The target is a cysteine-rich CPCC domain-containing protein: MKIISRKLALTHLAINEITQCSEKDIDNILFADYFNEEGEHIEYTNIYNDSIQEFLLNYFIDVRLKGYSNKYLQQFLTALYKENFSIVGDEDILEICPCCRYLTLTSRGNYDICPLCYWEDDGKSFNELDNYSYVNHSTLRAYRKKFEERKLELNNIPYKLASSIAE

The starting design is a 63-residue minibinder: MKENKKLQEFQEKLLQKMFDFFSGEPDDDDFELLKKLRKILFAELREKQKKKSKKSDDDFDFF

Computed backbone of the complex, before any changes:
């Protein structure tokens, strides 16, 4: 049994994800998110300089992999190294997506899109099942049903299920 | 064909640069585990290239 910090486990997964990218994938990420503090695009001549490497790593760790469970990270490392791992460190504190009930949202009611079920969070509460959501073109009840059908095809869910949703 | 080799070369270079960036991190034990990751990922990329190769290595290794 090896012990690894959550930060280092995320680093492993981020490096794995980044190295699966094409040059076009990297360019798209930089075009979308590589800005200075004034909100201006930072010009670059190549992607291999230290600034861009640091940005890519932090972007994956802090954005793309945000909310990934320690259970998922353990499974990833175990499959990769063929050894047992124990992850130490606190998982991200996230809000419950009202659709899929996983801990996936950084905040509620800001039209953030859940990375798992793609519900665009318009602020509806968990129990507003039949109030129509214009941005999702659906009720919460109908959207959950679609997700549950798709969930049967998912092999490994990287997010933590909120154990107290059933209230 | 050329696009796949170019993609693999890009991914290998990116992996090496990410590893070089990490060589200054403060925890040497954590760095040793990342070296293992680097080896695994390079081996997977090269194994993928070997499976695609059809007699190209034979032509290169003329007797």
């Amino acid at each position: 049994m090896k012990i690894i910090s959550r930060k280092l486990a995320l680093t492993h997964l981020a490096i794995n994800e980044i190295t699966q990218c094409s040059e076009k994938d990297i360019d798209n990420i930089l075009f979308a998110d590589y800005f200075n503090e004034e909100g201006e695009h930072i010009e670059y001549t190549n992607i291999y300089n230290d600034s861009i490497q640091e940005f890519l790593l932090n972007y994956f760790i802090d954005v793309r992999l945000k909310g990934y469970s320690n259970k998922y990270l353990q499974q990833f490392l175990t499959a990769l190294y063929k050894e047992n791992f124990s992850i130490v460190g606190d998982e991200d504190i996230l809000e419950i997506c009202p659709c899929c009930r996983y801990l996936t949202l950084t905040s509620r009611g800001n039209y953030d899109i859940c990375p798992l079920c793609y519900w665009e969070d318009d602020g509806k509460s968990f129990n507003e099942l039949d109030n129509y959501s214009y941005v999702n073109h659906s009720t919460l009840r109908a959207y959950r049903k679609k997700f549950e059908e798709r969930k049967l095809e998912l092999n490994n869910i990287p997010y933590k299920l909120a154990s107290s949703i059933a209230e | 064909m050329k696009e796949n080799k170019k993609l693999q070369e890009f991914q290998e270079k990116l992996l090496q640069k990410m590893f070089d960036f990490f060589s200054g991190e403060p925890d040497d034990d954590d760095f040793e585990l990342l070296k293992k990751l680097r080896k695994i990922l390079f081996a997977e990329l090269r194994e993928k290239q070997k499976k695609k190769s059809k007699k190209s290595d034979d032509d290169f290794d003329f007797f």

The site is mostly helical. Two binder helices lie against the target's stretch from Leu8 to Glu23, reaching Tyr48 and Leu57 on one side and Leu80 and Tyr81 on the other. Nothing here is measured in a lab: the structures are computed, and so is every verdict on a mutation. Each design is compared with its parent, the best design up to that point.

## Design 1: positions 21 and 44

What happens when phenylalanine 21 goes to lysine and glutamate 44 to arginine? The binder's Phe21, in a loop, rests on the target's Gln53 and Glu54, while its Glu44, in the second helix, has no stable partner.

Predicted affinity rises sharply, and this becomes the parent. The new contacts are faint: Lys21 grazes the target's Leu57, and Arg44 its Asn16 and Leu80. Added positive charge may suit this rather acidic target, but neither mutation can be credited alone.

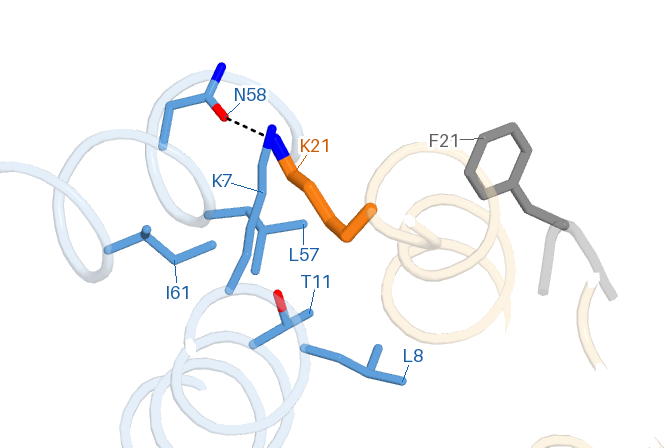
Phenylalanine 21 to lysine near the target's Leu57, Asn58 and Ile61, with the old binder laid onto the new pose (old side chain gray, new one orange, target residues blue). In every panel, a dashed line is a polar contact in that particular model; the description keeps to bonds found in a majority of the models.

## Design 2: position 10

How does phenylalanine 10 to lysine fare? The ring extends from the binder's first helix to the target's Ile26 and Tyr48.

The mutation is predicted to be very harmful, and the binder has no reliable placement. A flexible, charged chain is probably a poor substitute for a ring among hydrophobic neighbors.

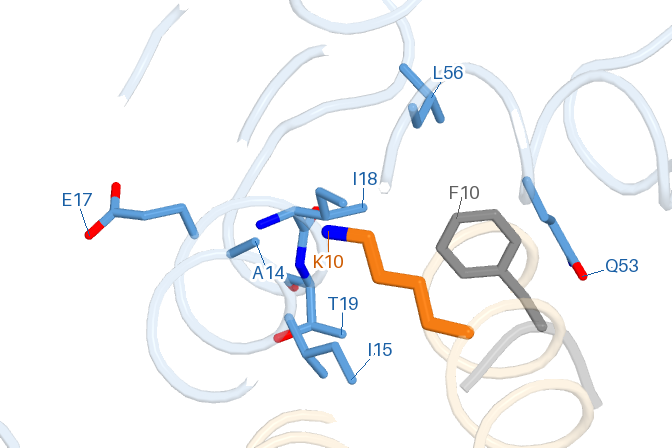
Phenylalanine 10 to lysine, overlaid on the parent's pose, near the target's Ile15, Ile18 and Gln53.

## Design 3: positions 11, 22, 34 and 36

What comes of combining glutamine 11 to isoleucine, phenylalanine 22 to asparagine, leucine 34 to phenylalanine and lysine 36 to arginine? In the parent, Gln11 leans on the target's Thr19 and Lys36 brushes its Tyr81. Phe22 and Leu34 make no lasting contact.

Together they are predicted to be helpful, and all four carry forward. Arg36 lies against the target's Tyr81, hydrogen bonds to its backbone and forms a salt bridge with Glu83, despite the like charge of the target's Lys2 nearby. Asn22 and the binder's Phe19 meet the target's Leu8, and Lys21 pairs with its Asp62. Ile11 only skims the surface, and Phe34 finds no partner. Arginine's broad, hydrogen-bonding tip is a plausible contributor, though it is not tested separately.

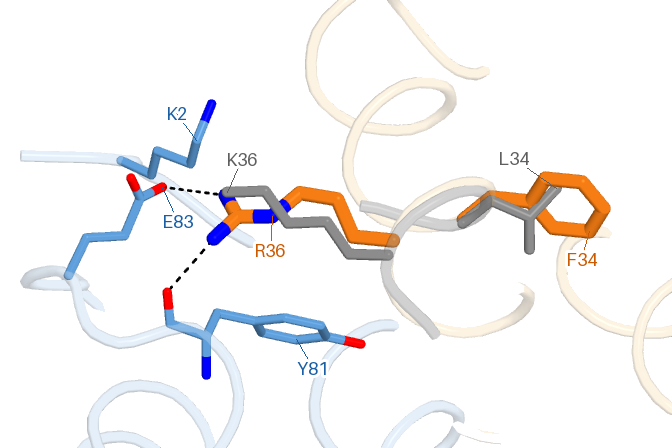
Lysine 36 to arginine and leucine 34 to phenylalanine, with the target's Lys2, Tyr81 and Glu83.

## Design 4: positions 10 and 30

What about phenylalanine 10 to leucine with aspartate 30 to asparagine? The binder's Phe10 now sits against the target's Ile18, Tyr48 and Gln53, and its Asp30 against the target's Leu8.

Predicted affinity falls steeply. Leu10 no longer reaches the target's Ile18, Asn30 hardly meets Leu8, and the binder's Lys21 loses its salt bridge. Leucine may be too small to replace the ring, although the mutation at 30 could share the blame.

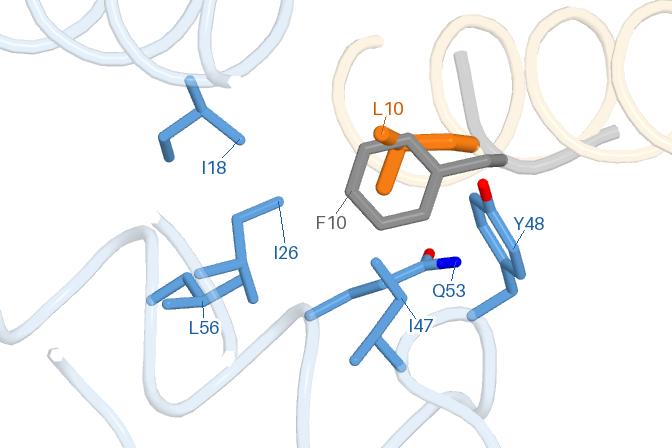
Phenylalanine 10 to leucine among the target's Ile18, Tyr48 and Gln53.

## Design 5: positions 14, 29, 36 and 62

What follows from leucine 14 to methionine, aspartate 29 to glutamate, arginine 36 to glycine and phenylalanine 62 to leucine? Leu14 touches the target's Ile15 and Ile18, Asp29 pairs with its Lys2, and Arg36 holds its Tyr81 and Glu83. Phe62, in the binder's tail, has no steady partner.

The set is predicted to be very harmful, leaving the binder's position uncertain. Glycine is a natural suspect, since it removes arginine's side chain and tends to loosen helices, but any of the four could contribute.

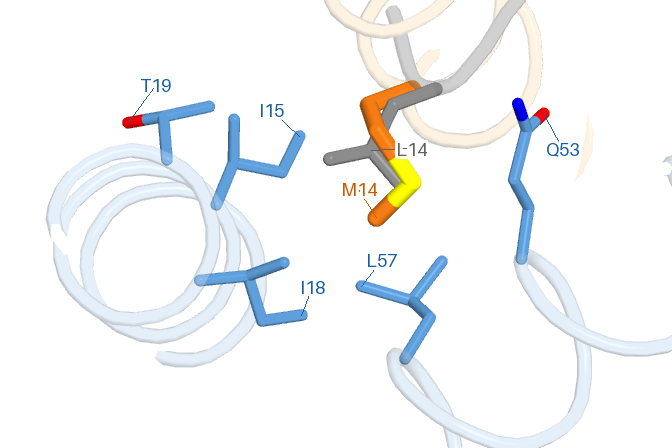
Leucine 14 to methionine near the target's Ile15, Ile18 and Leu57.

## Design 6: positions 18 and 62

How does the binder respond to methionine 18 to threonine and phenylalanine 62 to glutamine? Met18 lies on the target's His12 and Ile15, while Phe62 has no regular contact.

There is a large fall in predicted affinity. Thr18 meets the target's Thr11 and Ile15 but not His12, Gln62 stays unengaged, and the binder's Lys17 loses its salt bridge to the target's Asp50. Short, polar threonine likely fills methionine's space poorly.

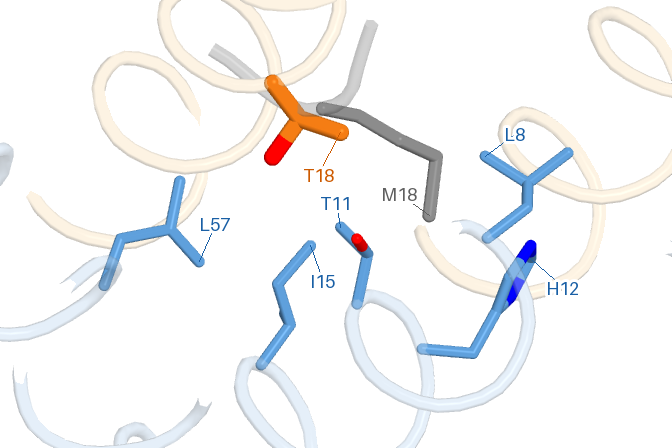
Methionine 18 to threonine beside the target's Thr11, His12 and Ile15.

## Design 7: positions 37 and 62

What do leucine 37 to isoleucine and phenylalanine 62 to alanine do? The binder's Leu37 presses on the target's Ile15, and Phe62 again has no settled contact.

Predicted affinity falls a long way, and no dependable pose emerges. Isoleucine branches closer to the backbone and may fit badly here. However, every design that changes Phe62 has lost ground, so a role for the tail cannot be excluded.

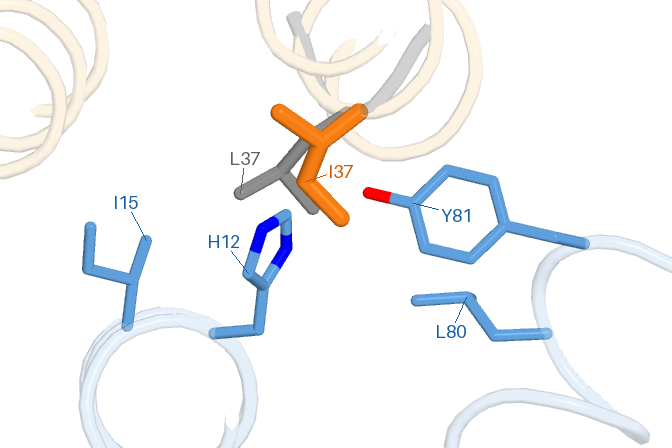
Leucine 37 to isoleucine near the target's His12, Ile15 and Tyr81.

## Design 8: position 34

What if phenylalanine 34 goes back to leucine? The ring, introduced in design 3, has no consistent contact with the target.

The reversal is predicted to be helpful and gives a new parent. Leu34 only brushes the target's His12, but the binder's Met18 gains the target's Leu8 and Thr11, and its Leu37 gains Tyr81. The smaller side chain may let its neighbors settle closer. Design 3 apparently improved in spite of this phenylalanine.

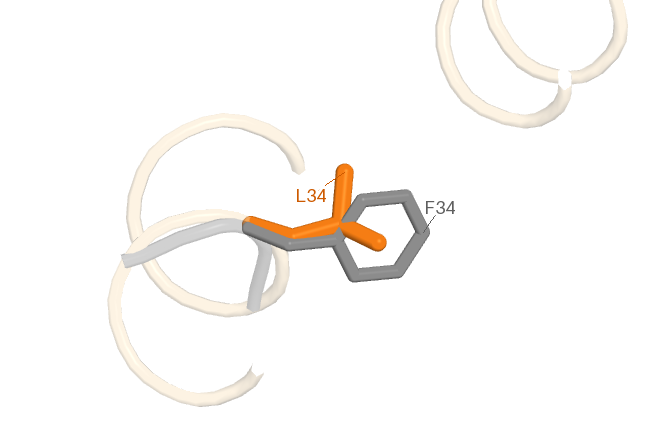
Phenylalanine 34 to leucine, with no target residue close enough to draw.

## Design 9: positions 13 and 14

Where do lysine 13 to glutamine and leucine 14 to methionine lead? The binder's Lys13 rests on the target's Gln53, and its Leu14 on the target's Ile15 and Ile18.

Predicted affinity falls, so the parent stays. Gln13 adds a hydrogen bond to the target's Gln53, and Met14 extends to Gln53 and Leu57, but the binder's Leu15 slips off the target's Ile15. That loss, or the missing positive charge, may outweigh the gains.

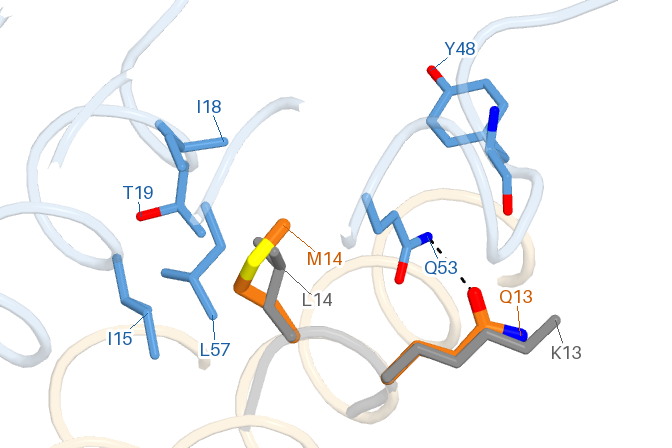
Leucine 14 to methionine and lysine 13 to glutamine, with the target's Ile15, Ile18 and Gln53.

## Design 10: positions 6, 18, 21 and 30

What is the effect of lysine 6 to arginine, methionine 18 to alanine, lysine 21 to glutamate and aspartate 30 to glutamate? Lys6 touches the target's Tyr48 and Asp30 its Leu8. Met18 spans the target's Leu8, Thr11, His12 and Ile15. Lys21 lies along the target's Lys7 and Ile61, hydrogen bonds to Asn58 and pairs with Asp62.

The combination is predicted to be very harmful. Arg6 and Glu30 keep the old contacts, but Ala18 scarcely reaches the target, and Glu21 gives up lysine's partners to sit near the target's Glu54. Lost packing and charge repulsion are both likely costs.

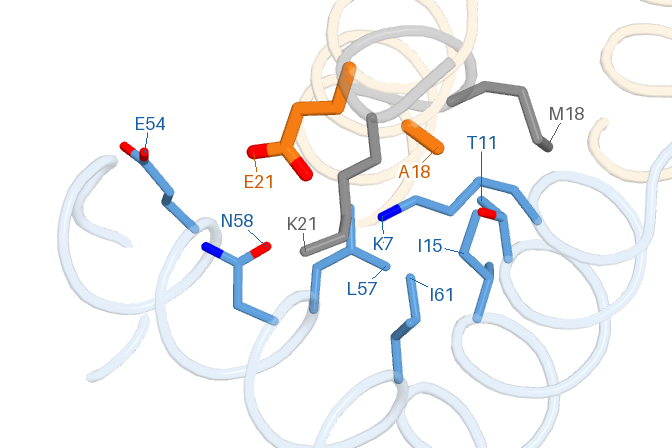
Lysine 21 to glutamate and methionine 18 to alanine, with the target's Thr11, Ile15 and Glu54.

## Design 11: position 15

What does leucine 15 to isoleucine change? This binder leucine sits against the target's own Ile15.

Predicted affinity falls sharply. The new isoleucine makes only glancing contact with that residue. The two side chains are equal in size and similarly hydrophobic, so shape is the likely cause: early branching alters the reach and suits a helix less well.

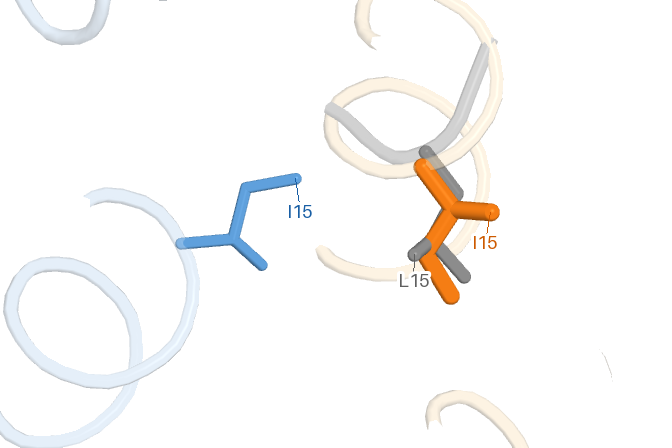
Leucine 15 to isoleucine opposite the target's Ile15.

## Design 12: positions 13 and 30

How does lysine 13 to glutamine behave alongside aspartate 30 to glutamate? The old residues touch the target's Gln53 and Leu8, respectively.

The pair is predicted to be harmful. Both contacts survive, and Gln13 again hydrogen bonds to the target's Gln53, but the binder's Lys21 loses the target's Ile61 and Asp62. A small shift of the binder may trade that salt bridge away.

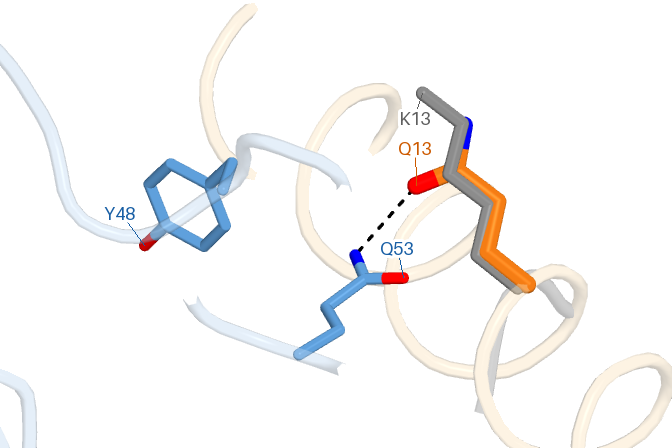
Lysine 13 to glutamine beside the target's Tyr48 and Gln53.

## Design 13: positions 7 and 30

And what of leucine 7 to lysine with aspartate 30 to glutamate? The binder's Leu7 skims the target's Tyr48, and its Asp30 rests on the target's Leu8.

Predicted affinity falls. The new residues keep those contacts, while the binder's Leu37 loses the target's Ile15 and Lys21 loses the target's Lys7. The contacts at the mutated positions do not explain the drop.

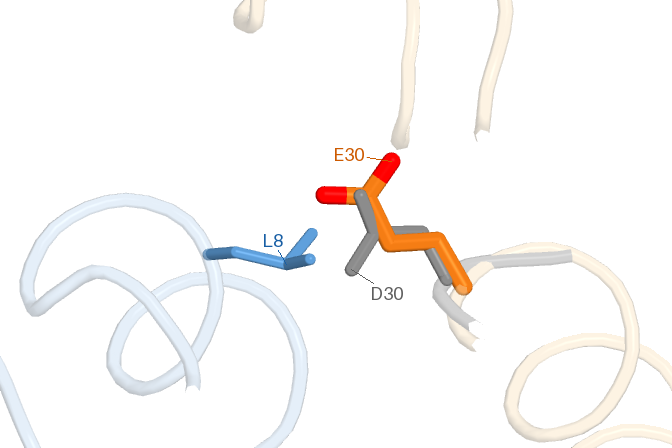
Aspartate 30 to glutamate next to the target's Leu8.

## Design 14: position 44

What happens with arginine 44 to leucine? In the parent, this arginine hydrogen bonds to the target's Asn16.

The predicted harm is large. Leu44 just grazes the target's Gln20, and the binder's Asp30 comes away from the target's Leu8. Leucine cannot make the hydrogen bond, which suggests that this spot favors a long, polar side chain.

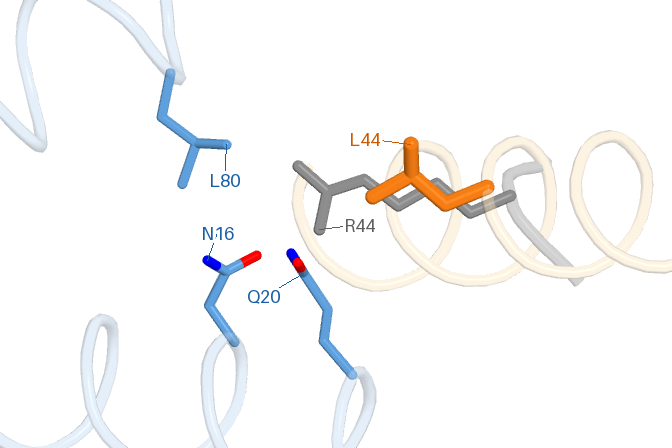
Arginine 44 to leucine near the target's Asn16, Gln20 and Leu80.

## Design 15: positions 14, 18, 22 and 30

How do leucine 14 to methionine, methionine 18 to alanine, asparagine 22 to histidine and aspartate 30 to glutamate work together? Leu14 touches the target's Ile15 and Ile18, Met18 covers its helix from Leu8 to Ile15, and Asn22 and Asp30 both meet its Leu8.

Predicted affinity falls heavily. His22 adds a hydrogen bond to the target's Thr11, Met14 reaches its Gln53 and Glu30 stays on its Leu8. Ala18 is left with only faint contacts, and the binder's Lys21 loses its salt bridge. Shrinking position 18 is again a likely cost, though it never occurs alone.

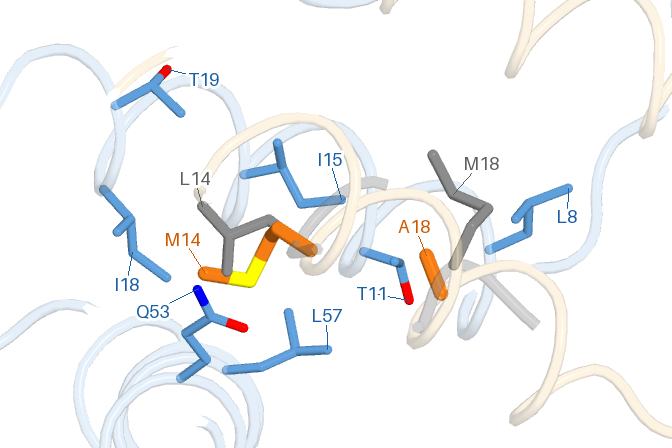
Leucine 14 to methionine and methionine 18 to alanine, with the target's Thr11, Ile15 and Ile18.

## Design 16: positions 6, 14, 15 and 41

What results from lysine 6 to glutamine, leucine 14 to histidine, leucine 15 to tyrosine and leucine 41 to phenylalanine? Lys6 touches the target's Tyr48, Leu14 and Leu15 share its Ile15, and Leu41 lies on its Thr19.

These mutations are predicted to be very harmful, and the binder cannot be placed with confidence. Three rigid rings, two with polar groups, may be too much for a surface fitted by leucines.

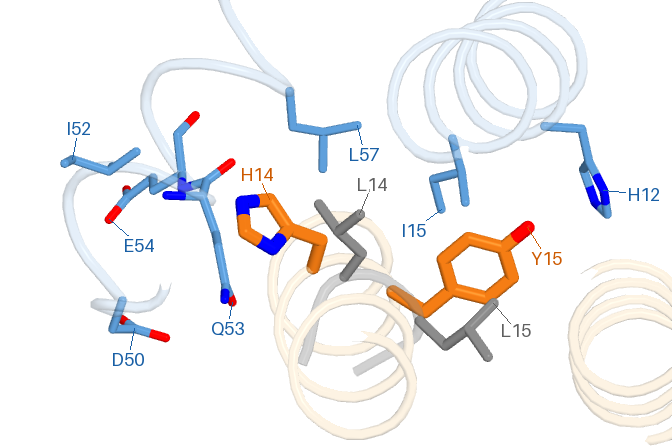
Leucine 14 to histidine and leucine 15 to tyrosine, overlaid on the parent's pose, near the target's His12, Ile15 and Gln53.

## Design 17: position 7

What does leucine 7 to lysine do by itself? The binder's leucine makes only light contact with the target's Tyr48.

It is predicted to be harmless, with essentially no change, and the parent is kept. Lysine touches Tyr48 just as lightly, as expected at the edge of an interface. This points to aspartate 30 to glutamate as the likely cost in design 13.

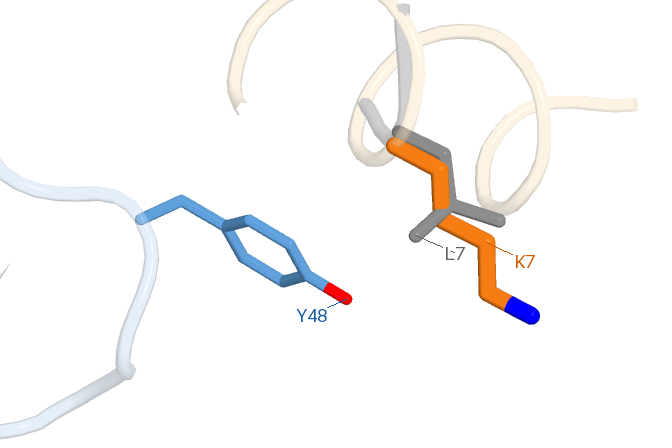
Leucine 7 to lysine beside the target's Tyr48.

## Design 18: position 44

How about arginine 44 to proline? The arginine's partner is the target's Asn16, through a hydrogen bond.

Predicted affinity falls. Pro44 makes no lasting contact, so losing the hydrogen bond is a plausible reason, as with leucine. The contacts do not explain why proline costs less than leucine does.

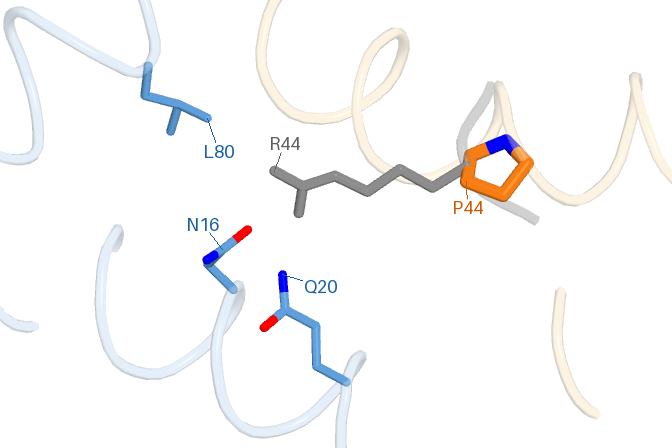
Arginine 44 to proline near the target's Asn16, Gln20 and Leu80.

## Design 19: position 32

What does glutamate 32 to proline bring? Glu32 sits in the binder's second helix with no stable target contact.

It is predicted to be very harmful. Pro32 has no partner either, yet the binder's Leu15, Phe19 and Lys21 lose their hold on the target's Ile15, Leu8 and Lys7, respectively. Proline probably distorts the helix and unsettles contacts some distance away.

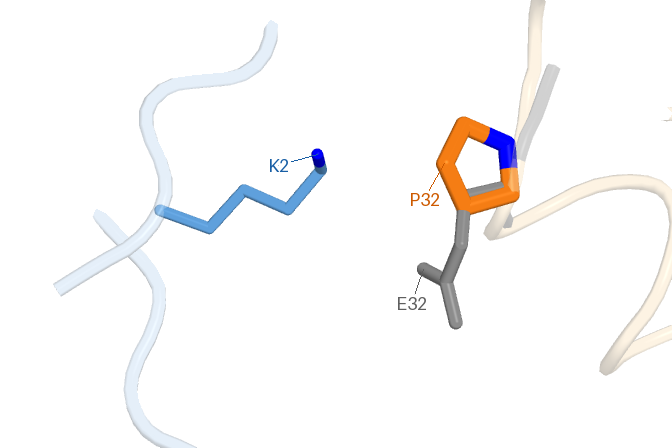
Glutamate 32 to proline, with the target's Lys2.

## What this target wants

The best design overall is design 8: MKENKKLQEFIEKLLQKMFDKNSGEPDDDDFELLKRLRKILFARLREKQKKKSKKSDDDFDFF

It differs from the start at Ile11, Lys21, Asn22, Arg36 and Arg44. Its predicted affinity is much higher, and its interface is modelled with confidence.

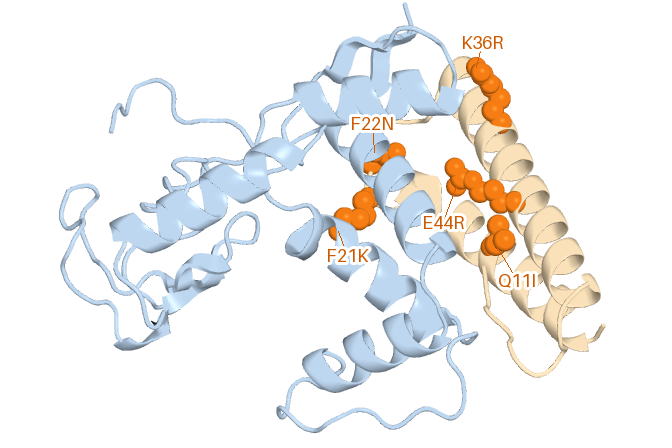
The whole final complex, target pale blue and binder pale orange, with side chains that differ from the start as orange spheres.

The predictions favor a closely fitted hydrophobic center. The binder's Phe10 supplies a ring for the target's Ile18 and Tyr48, while its Leu14, Leu15, Met18 and Leu37 surround the target's Ile15. Single mutations support Phe10, Leu15 and, just beside this center, leucine over phenylalanine at 34. The case for the others rests on combined mutations.

Around the center, the predictions favor long, positive side chains: Lys21 for the target's Asn58 and Asp62, Arg36 for its Tyr81 and Glu83, and Arg44 for its Asn16. Of these, only Arg44 is tested alone. Binder position 7 tolerates lysine, while position 30 seems best left as aspartate.

They disfavor putting charge into the hydrophobic center, shrinking or reshaping its side chains, reversing the charge at 21 and placing proline in the second helix. An extra hydrogen bond is no assurance of higher predicted affinity when contacts elsewhere give way.